The target is a cupin domain-containing protein from an Anaerolineae bacterium.

Target sequence: MSSSAASPYLLFPDLLDLTVEPPQESIISRTLTKDDQLNVTLFSFAAGQALTDHSAASTAIIHILDGEAVIGLGDEKFDLKAGAWIRMEPRLTHSVFATTSLKMLLILLPKTAALKES

Starting minibinder sequence: MSFFEDFEFALDLIEDSLKKYNAEEVLMIIKLRGSDGRPYYAIYFRDKNGNRKIMFADYRGDVLRVKEV

Co-folded model of the target and the binder:
Amino acid sequence: MSSSAASPYLLFPDLLDLTVEPPQESIISRTLTKDDQLNVTLFSFAAGQALTDHSAASTAIIHILDGEAVIGLGDEKFDLKAGAWIRMEPRLTHSVFATTSLKMLLILLPKTAALKES
Amino acid sequence: MSFFEDFEFALDLIEDSLKKYNAEEVLMIIKLRGSDGRPYYAIYFRDKNGNRKIMFADYRGDVLRVKEV
Repeated sequence: MSSSAASPYLLFPDLLDLTVEPPQESIISRTLTKDDQLNVTLFSFAAGQALTDHSAASTAIIHILDGEAVIGLGDEKFDLKAGAWIRMEPRLTHSVFATTSLKMLLILLPKTAALKES
Repeated sequence: MSFFEDFEFALDLIEDSLKKYNAEEVLMIIKLRGSDGRPYYAIYFRDKNGNRKIMFADYRGDVLRVKEV
């Protein structure tokens, strides 16, 4: 008999096993979990792809799982690779450019002070 | 805006179309480069009957096609 009871944890033994190789010139986003505590999304970039942004309304964490990227944080740019971990305060301008095929995890932490200025 | 909001902008443009196809949960979004150099999107979703489908939309939010998975 299978149970539908909610588990007290969410376990991914290896996040790279959940990644999908993107088609040429594409970016894939895949939501792993989303609730009012956090939103966790797995991104796969084909080499040369980029996302340019101005800011996020929530605290955001980027963790590079595989590959290399140029990450913009405010006025600075950083060449980063697998293992990199970044916490960004709300409204920090950021960008991602995949130097190689890139796998990265993005975690958003809603319910900080992120949406109080309108 | 964050790069999440880039994908959310696409979803806002097709919100009525997702409702038309009874989308309950968006599972995956693929941002692709069209032959004209502009982005288009493949939106993988589950409808209210549990069926999995892929909606293809251009950069303006016009639905190009929907196919069963």

All structures and binding outcomes here are computed predictions, with no affinity measurements behind them.

## Trial 1

Problem: With the starting binder as the baseline, what does M1R+F4Y+I30V do in its opening loop and first strand?

Solution: Predicted binding is unchanged, and the baseline stays. R1 loses the backbone hydrogen bond that M1 makes with target S55. Y4 keeps target F43 and L106 but trades T41 and L108 for L51, while binder F3 slips away from target V96 and M104. The smaller V30 still rests against target I28. The loop seems to tolerate some rearrangement, though the individual effects could cancel.

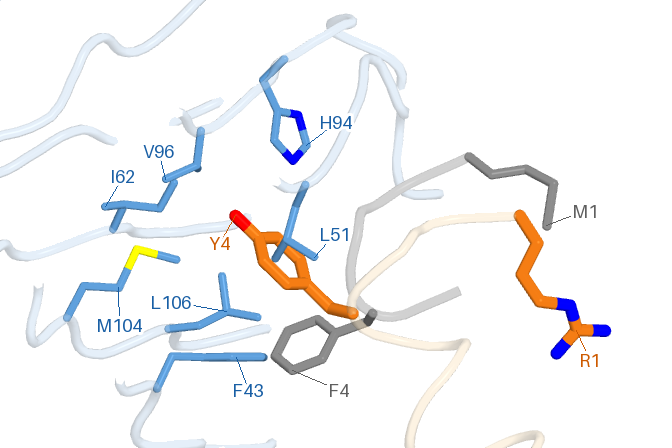
Binder F4Y and M1R are shown near target F43, L51 and L106, with old side chains gray, new ones orange and target residues blue. Throughout, dashed lines are the polar contacts of just the one model drawn; the discussion ignores those that don't recur across predictions.

## Trial 2

Problem: What happens when I29H puts a polar ring in the binder's first strand?

Solution: The variant is predicted to bind worse and is dropped. Binder I29 pairs with target S29 through a backbone hydrogen bond, whereas the histidine variant cannot be placed reliably. Histidine offers the same backbone groups, so the cause may be a poorer side-chain fit or a less stable strand.

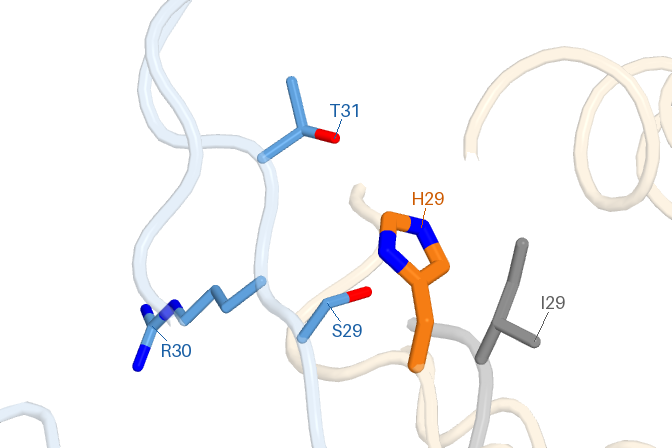
Binder I29H is shown beside target S29, R30 and T31.

## Trial 3

Problem: How does F3Y+F7E+I30V fare, spanning the binder's opening loop, first helix and first strand?

Solution: Predicted binding is greatly reduced, so the baseline stands. Binder F3 ordinarily lies among target residues including F43, L51, I62 and L106, and F7 covers target I27, S29 and F43. The variant has no dependable bound structure. Adding a hydroxyl and a charge to these largely nonpolar surroundings could be costly. I30V is tolerated in trial 1, which points toward the other mutations without separating them.

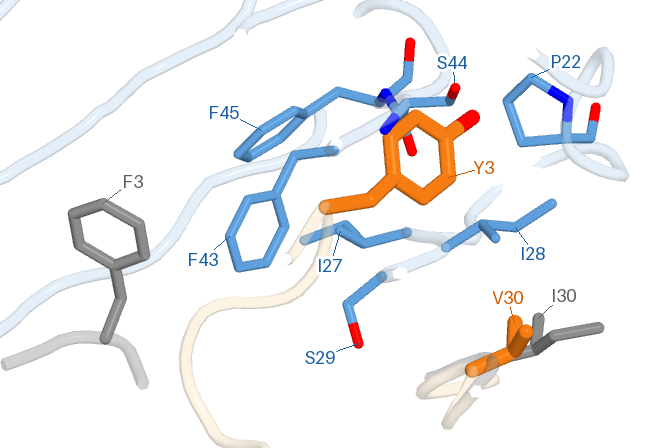
Binder F3Y and I30V are shown with the variant laid onto the baseline's pose, near target I27, I28 and F43.

## Trial 4

Problem: What follows from L27Y, an aromatic replacement in the binder's first strand?

Solution: The modelled interaction gets stronger, and L27Y joins the baseline. Binder L27 only grazes target R30 and T31, but Y27 forms a backbone hydrogen bond with T31, extending the pairing between the strands. The ring itself has no evident partner on the target. Tyrosine is well suited to strands, so it may help by settling the backbone into position.

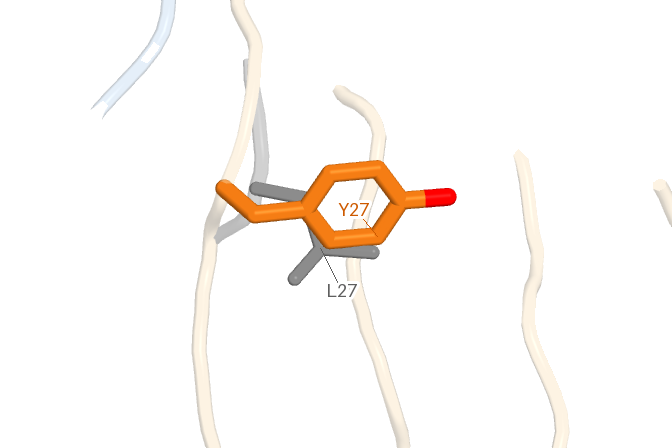
Binder L27Y is shown, with no target residue close enough to be drawn.

## Trial 5

Problem: How does the complex respond to F7L in the binder's first helix?

Solution: This variant is far less likely to bind, by the model, and is discarded. Binder F7 lies against target I27, S29 and F43, and with leucine there the model finds no convincing placement. Leucine is also hydrophobic, which suggests that the site needs the size or flat face of a ring. That reading fits the result for the variant carrying F7E too.

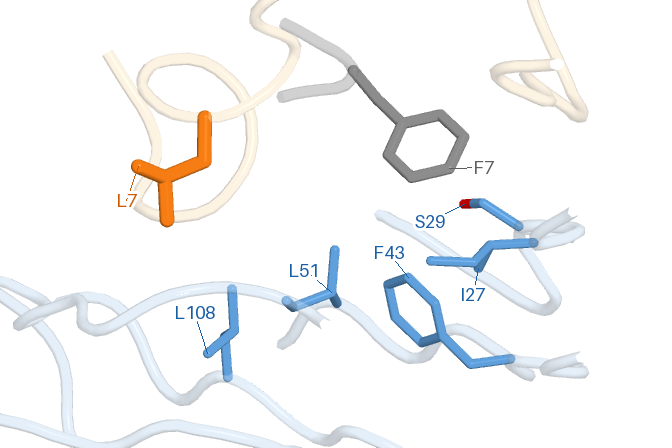
Binder F7L is shown with the variant laid onto the baseline's pose, near target I27, S29, F43 and L51.

## Trial 6

Problem: What is the effect of R33K, exchanging positive side chains in the binder's first strand?

Solution: Predicted binding stays about the same, and the baseline keeps arginine. Binder R33 touches target E25 and forms a salt bridge with it. K33 retains the contact without the bridge. That particular bridge therefore seems dispensable, at least while a long, positive side chain remains nearby.

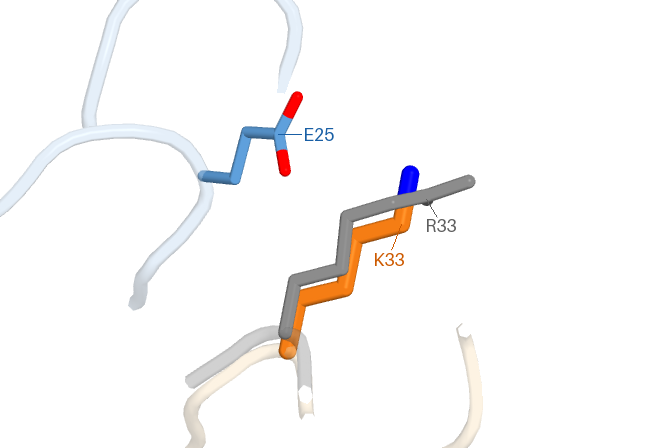
Binder R33K is shown beside target E25.

## Trial 7

Problem: What does I30L do by moving a side-chain branch in the binder's first strand?

Solution: The mutation is predicted to destabilize the complex and is not kept. Binder I30 sits against target I28, while the leucine variant's position on the target is uncertain. The two residues have the same atoms, so shape is the likelier issue: leucine's more distant fork may fit awkwardly here.

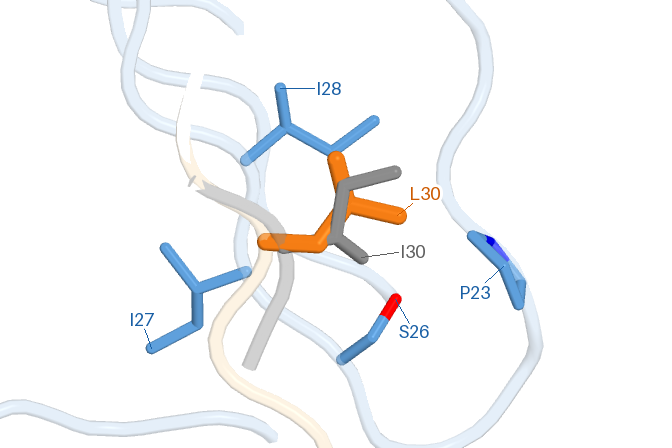
Binder I30L is shown near target P23, S26, I27 and I28.

## Trial 8

Problem: How does S2A+F4H+I29L, in the binder's opening loop and first strand, compare with the baseline?

Solution: The modelled interaction gets weaker, and none of these mutations is retained. Binder S2 by now only brushes target H54, S55 and A56, and A2 settles against H54. H4 touches target L108 in place of F4's partners T41 and F43, while binder F3 loses target I62 and H94. L29 preserves the backbone bond to target S29. Poorer nonpolar packing by the loop is a plausible cause, but no single mutation can be blamed.

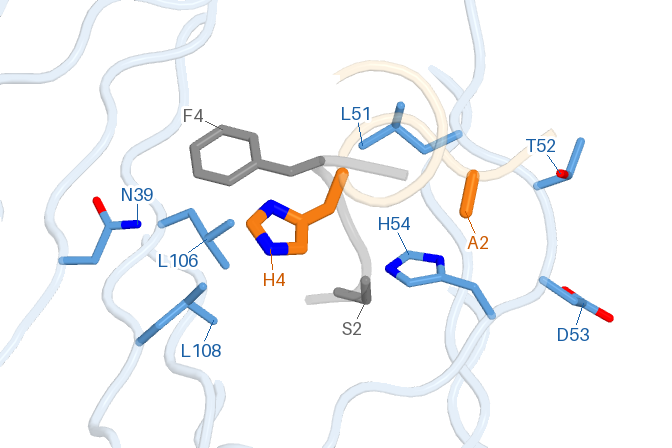
Binder F4H and S2A are shown near target L51, H54, L106 and L108.

## Trial 9

Problem: What happens when I30M puts an unbranched side chain in the binder's first strand?

Solution: The model predicts much the same binding, so isoleucine stays. Binder M30 keeps the contact with target I28 and also reaches P23, without a clear benefit. Flexible methionine may adapt where leucine cannot. Together with the valine variant, this suggests that several nonpolar shapes fit and that an extra contact need not help.

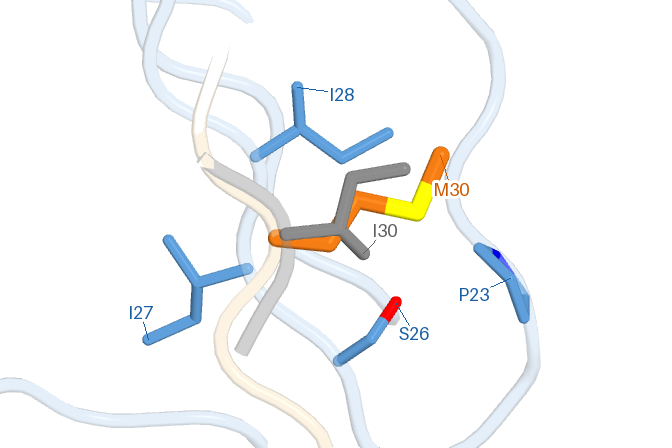
Binder I30M is shown near target P23 and I28.

## Trial 10

Problem: What comes of K31R, which keeps a positive charge in the binder's first strand?

Solution: Predicted binding is improved, and K31R enters the baseline. Binder K31 offers only a backbone hydrogen bond to target I27. R31 keeps that bond, lies against I27, and hydrogen-bonds to target Q49 and the backbone of A50. Arginine's longer reach and broad guanidinium group probably make these bonds possible. The gain comes even though binder F3 loses target I62 and L106.

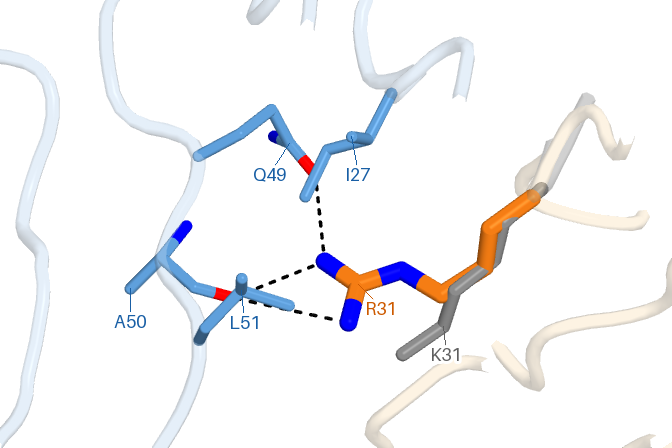
Binder K31R is shown with target I27, Q49, A50 and L51.

## Trial 11

Problem: What does M28E do by introducing a negative charge into the binder's first strand?

Solution: The variant is predicted to bind worse, so methionine remains. Like M28, binder E28 touches target I28, and it adds a salt bridge with target R30. The contacts alone do not explain the decline. Possibly the bridge fails to repay the cost of drawing a carboxylate out of water beside a nonpolar residue.

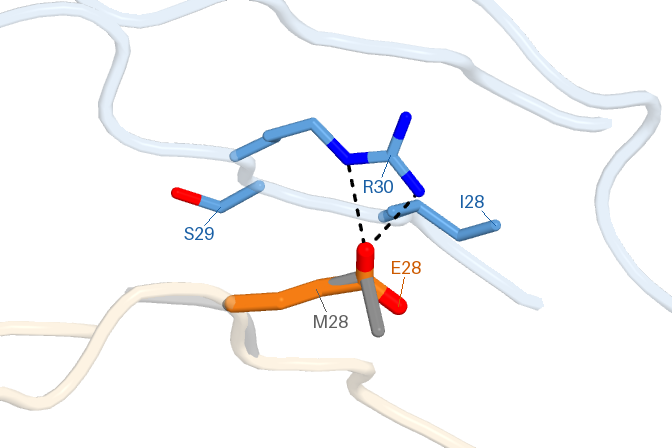
Binder M28E is shown beside target I28, S29 and R30.

## Trial 12

Problem: How does R31Q fare, placing a neutral polar side chain in the binder's first strand?

Solution: Predicted binding is sharply reduced, and R31 stays. Binder Q31 preserves both the backbone bond and the packing with target I27, but the hydrogen bonds to target Q49 and A50 disappear. Glutamine can donate hydrogen bonds, yet it is shorter and uncharged. The comparison suggests that arginine's tip supplies much of its value.

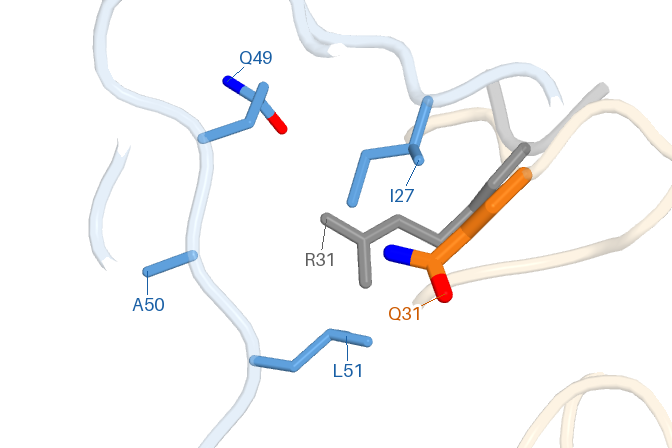
Binder R31Q is shown with target I27, Q49, A50 and L51.

## Trial 13

Problem: What results from R31M+L32F+R33Q, at consecutive positions in the binder's first strand?

Solution: The combination is predicted to destabilize the complex and is set aside. Binder M31 keeps the backbone bond to target I27 and touches L51, but loses the bonds to Q49 and A50. F32 gives up L32's contact with target P23, and Q33 loses the salt bridge to target E25. The binder shifts, bringing its M28 against target R30. Losing R31 probably contributes, although the decline is milder than with R31Q alone and the causes cannot be separated.

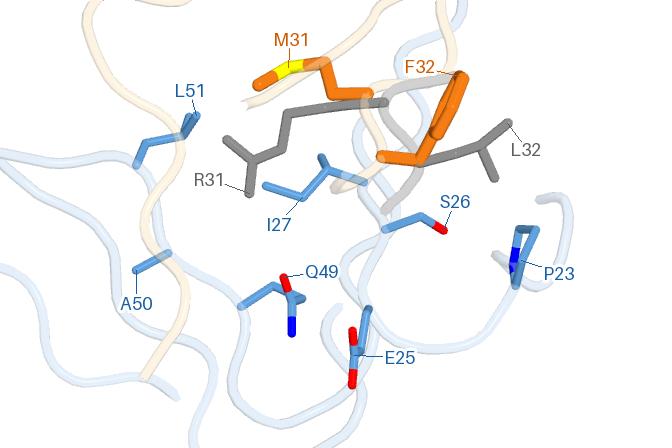
Binder R31M and L32F are shown near target P23, I27, Q49, A50 and L51.

## Trial 14

Problem: What is the effect of F3E+E5N+D62N, in the binder's opening loop and a later loop?

Solution: This variant is predicted to bind better and becomes the baseline, with all three mutations. Binder F3 by now rests only on target T52, having left its original nonpolar site, so replacing it may cost little. E3 just skims target S55. Where E5 scarcely reaches target L51 and T52, the smaller, neutral N5 nestles against L51 and H54. Binder position 62 makes no lasting target contact either way. N5's closer fit may explain the gain, but it is not tested alone.

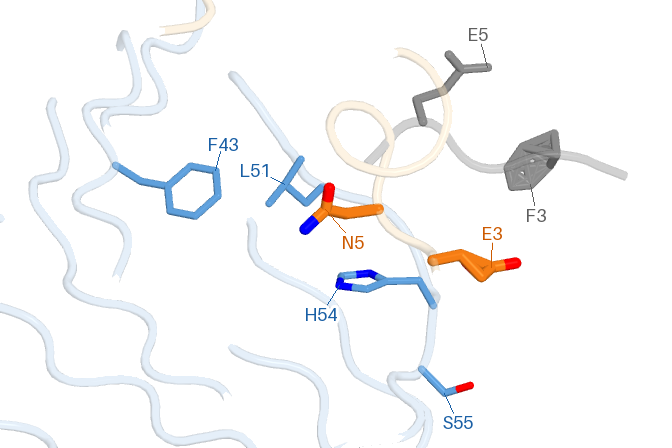
Binder F3E and E5N are shown with the old binder laid onto the new pose, near target F43, L51, H54 and S55.

## Trial 15

Problem: What does the first-strand mutation M28E do in this updated baseline?

Solution: The modelled interaction gets weaker, and the mutation is dropped. As in trial 11, binder E28 keeps contact with target I28 and adds a salt bridge to R30. The same outcome in another background supports a local preference for methionine.

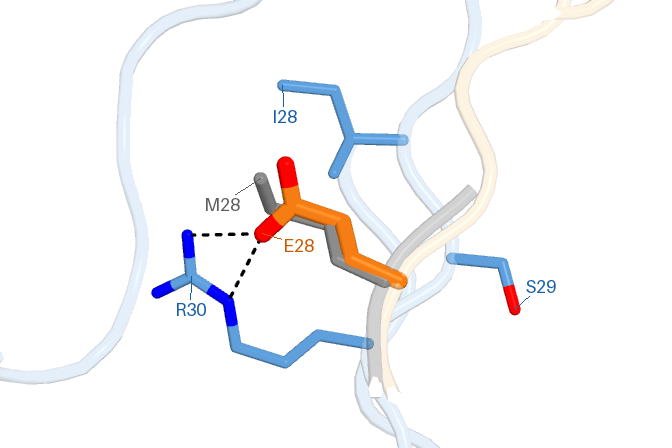
Binder M28E is shown near target I28, S29 and R30.

## Trial 16

Problem: What happens when L32G removes a side chain from the binder's first strand?

Solution: The binder is less likely to bind, by the model, so leucine stays. Binder L32 leans on target P23, while G32 makes only glancing contact with target E25 and S26. Glycine removes a nonpolar contact and may also loosen the strand. The bulkier F32 in trial 13 misses P23 too, suggesting that leucine's size suits this spot.

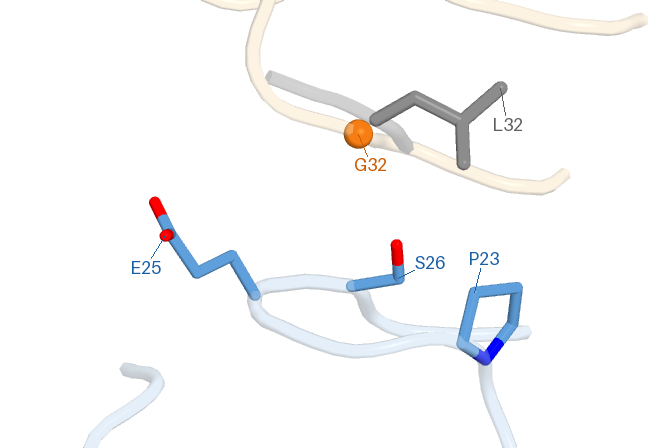
Binder L32G is shown near target P23, E25 and S26.

## Trial 17

Problem: How does M28E+L32G+A57V fare, across the binder's first and third strands?

Solution: Predicted binding is reduced, and the baseline holds. Binder E28 again bridges to target R30 while touching I28, and G32 again loses target P23. Neither A57 nor V57 engages the target consistently. M28E and L32G are each unfavorable alone and probably account for the result, leaving the effect of A57V unknown.

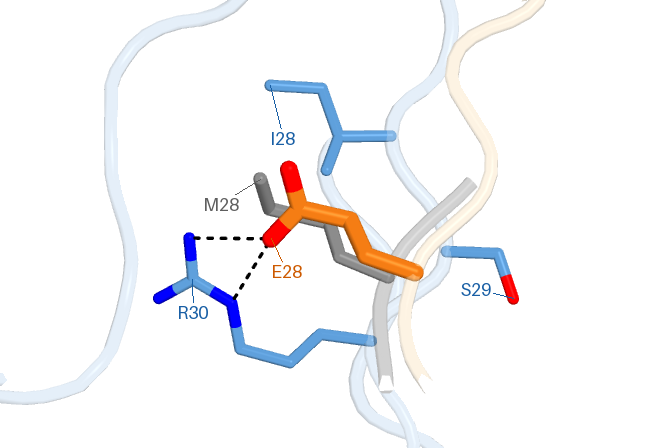
Binder M28E is shown with target I28, S29 and R30.

## What the predictions favor

The best design comes from trial 14 and carries F3E+E5N+L27Y+K31R+D62N. It is predicted to bind far better than the starting binder, with a confidently modelled interface.

Its sequence: MSEFNDFEFALDLIEDSLKKYNAEEVYMIIRLRGSDGRPYYAIYFRDKNGNRKIMFADYRGNVLRVKEV

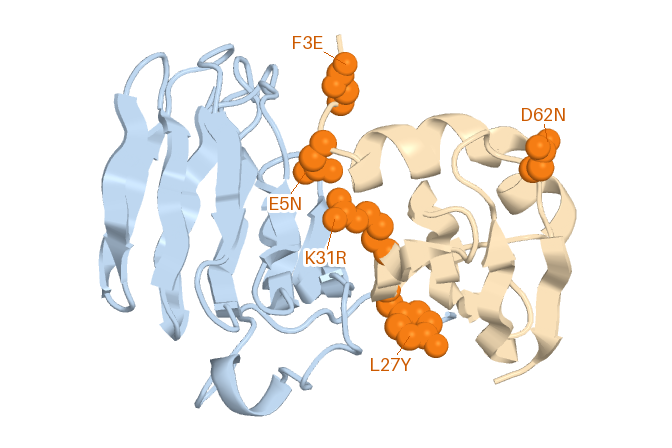
The whole final complex is shown with the target pale blue, the binder pale orange and side chains that differ from the start as orange spheres.

The predictions favor a binder strand that pairs with the target's strand, with backbone hydrogen bonds from binder Y27, I29 and R31 to target T31, S29 and I27, respectively. The clearest side-chain preferences are phenylalanine at binder position 7, covering target I27, S29, F43 and L51, and arginine at 31, reaching target Q49 and A50.

Nonpolar side chains support this core: binder M28 and I30 against target I28, and binder L32 against target P23. Methionine also serves at binder position 30, and either arginine or lysine suits 33 beside target E25. The opening loop can do without F3 in the final background, where binder N5 meets target L51 and H54.

The predictions argue against leucine at binder positions 7 and 30, glutamate at 28 despite its salt bridge, histidine at 29, glycine at 32, and giving up arginine at 31.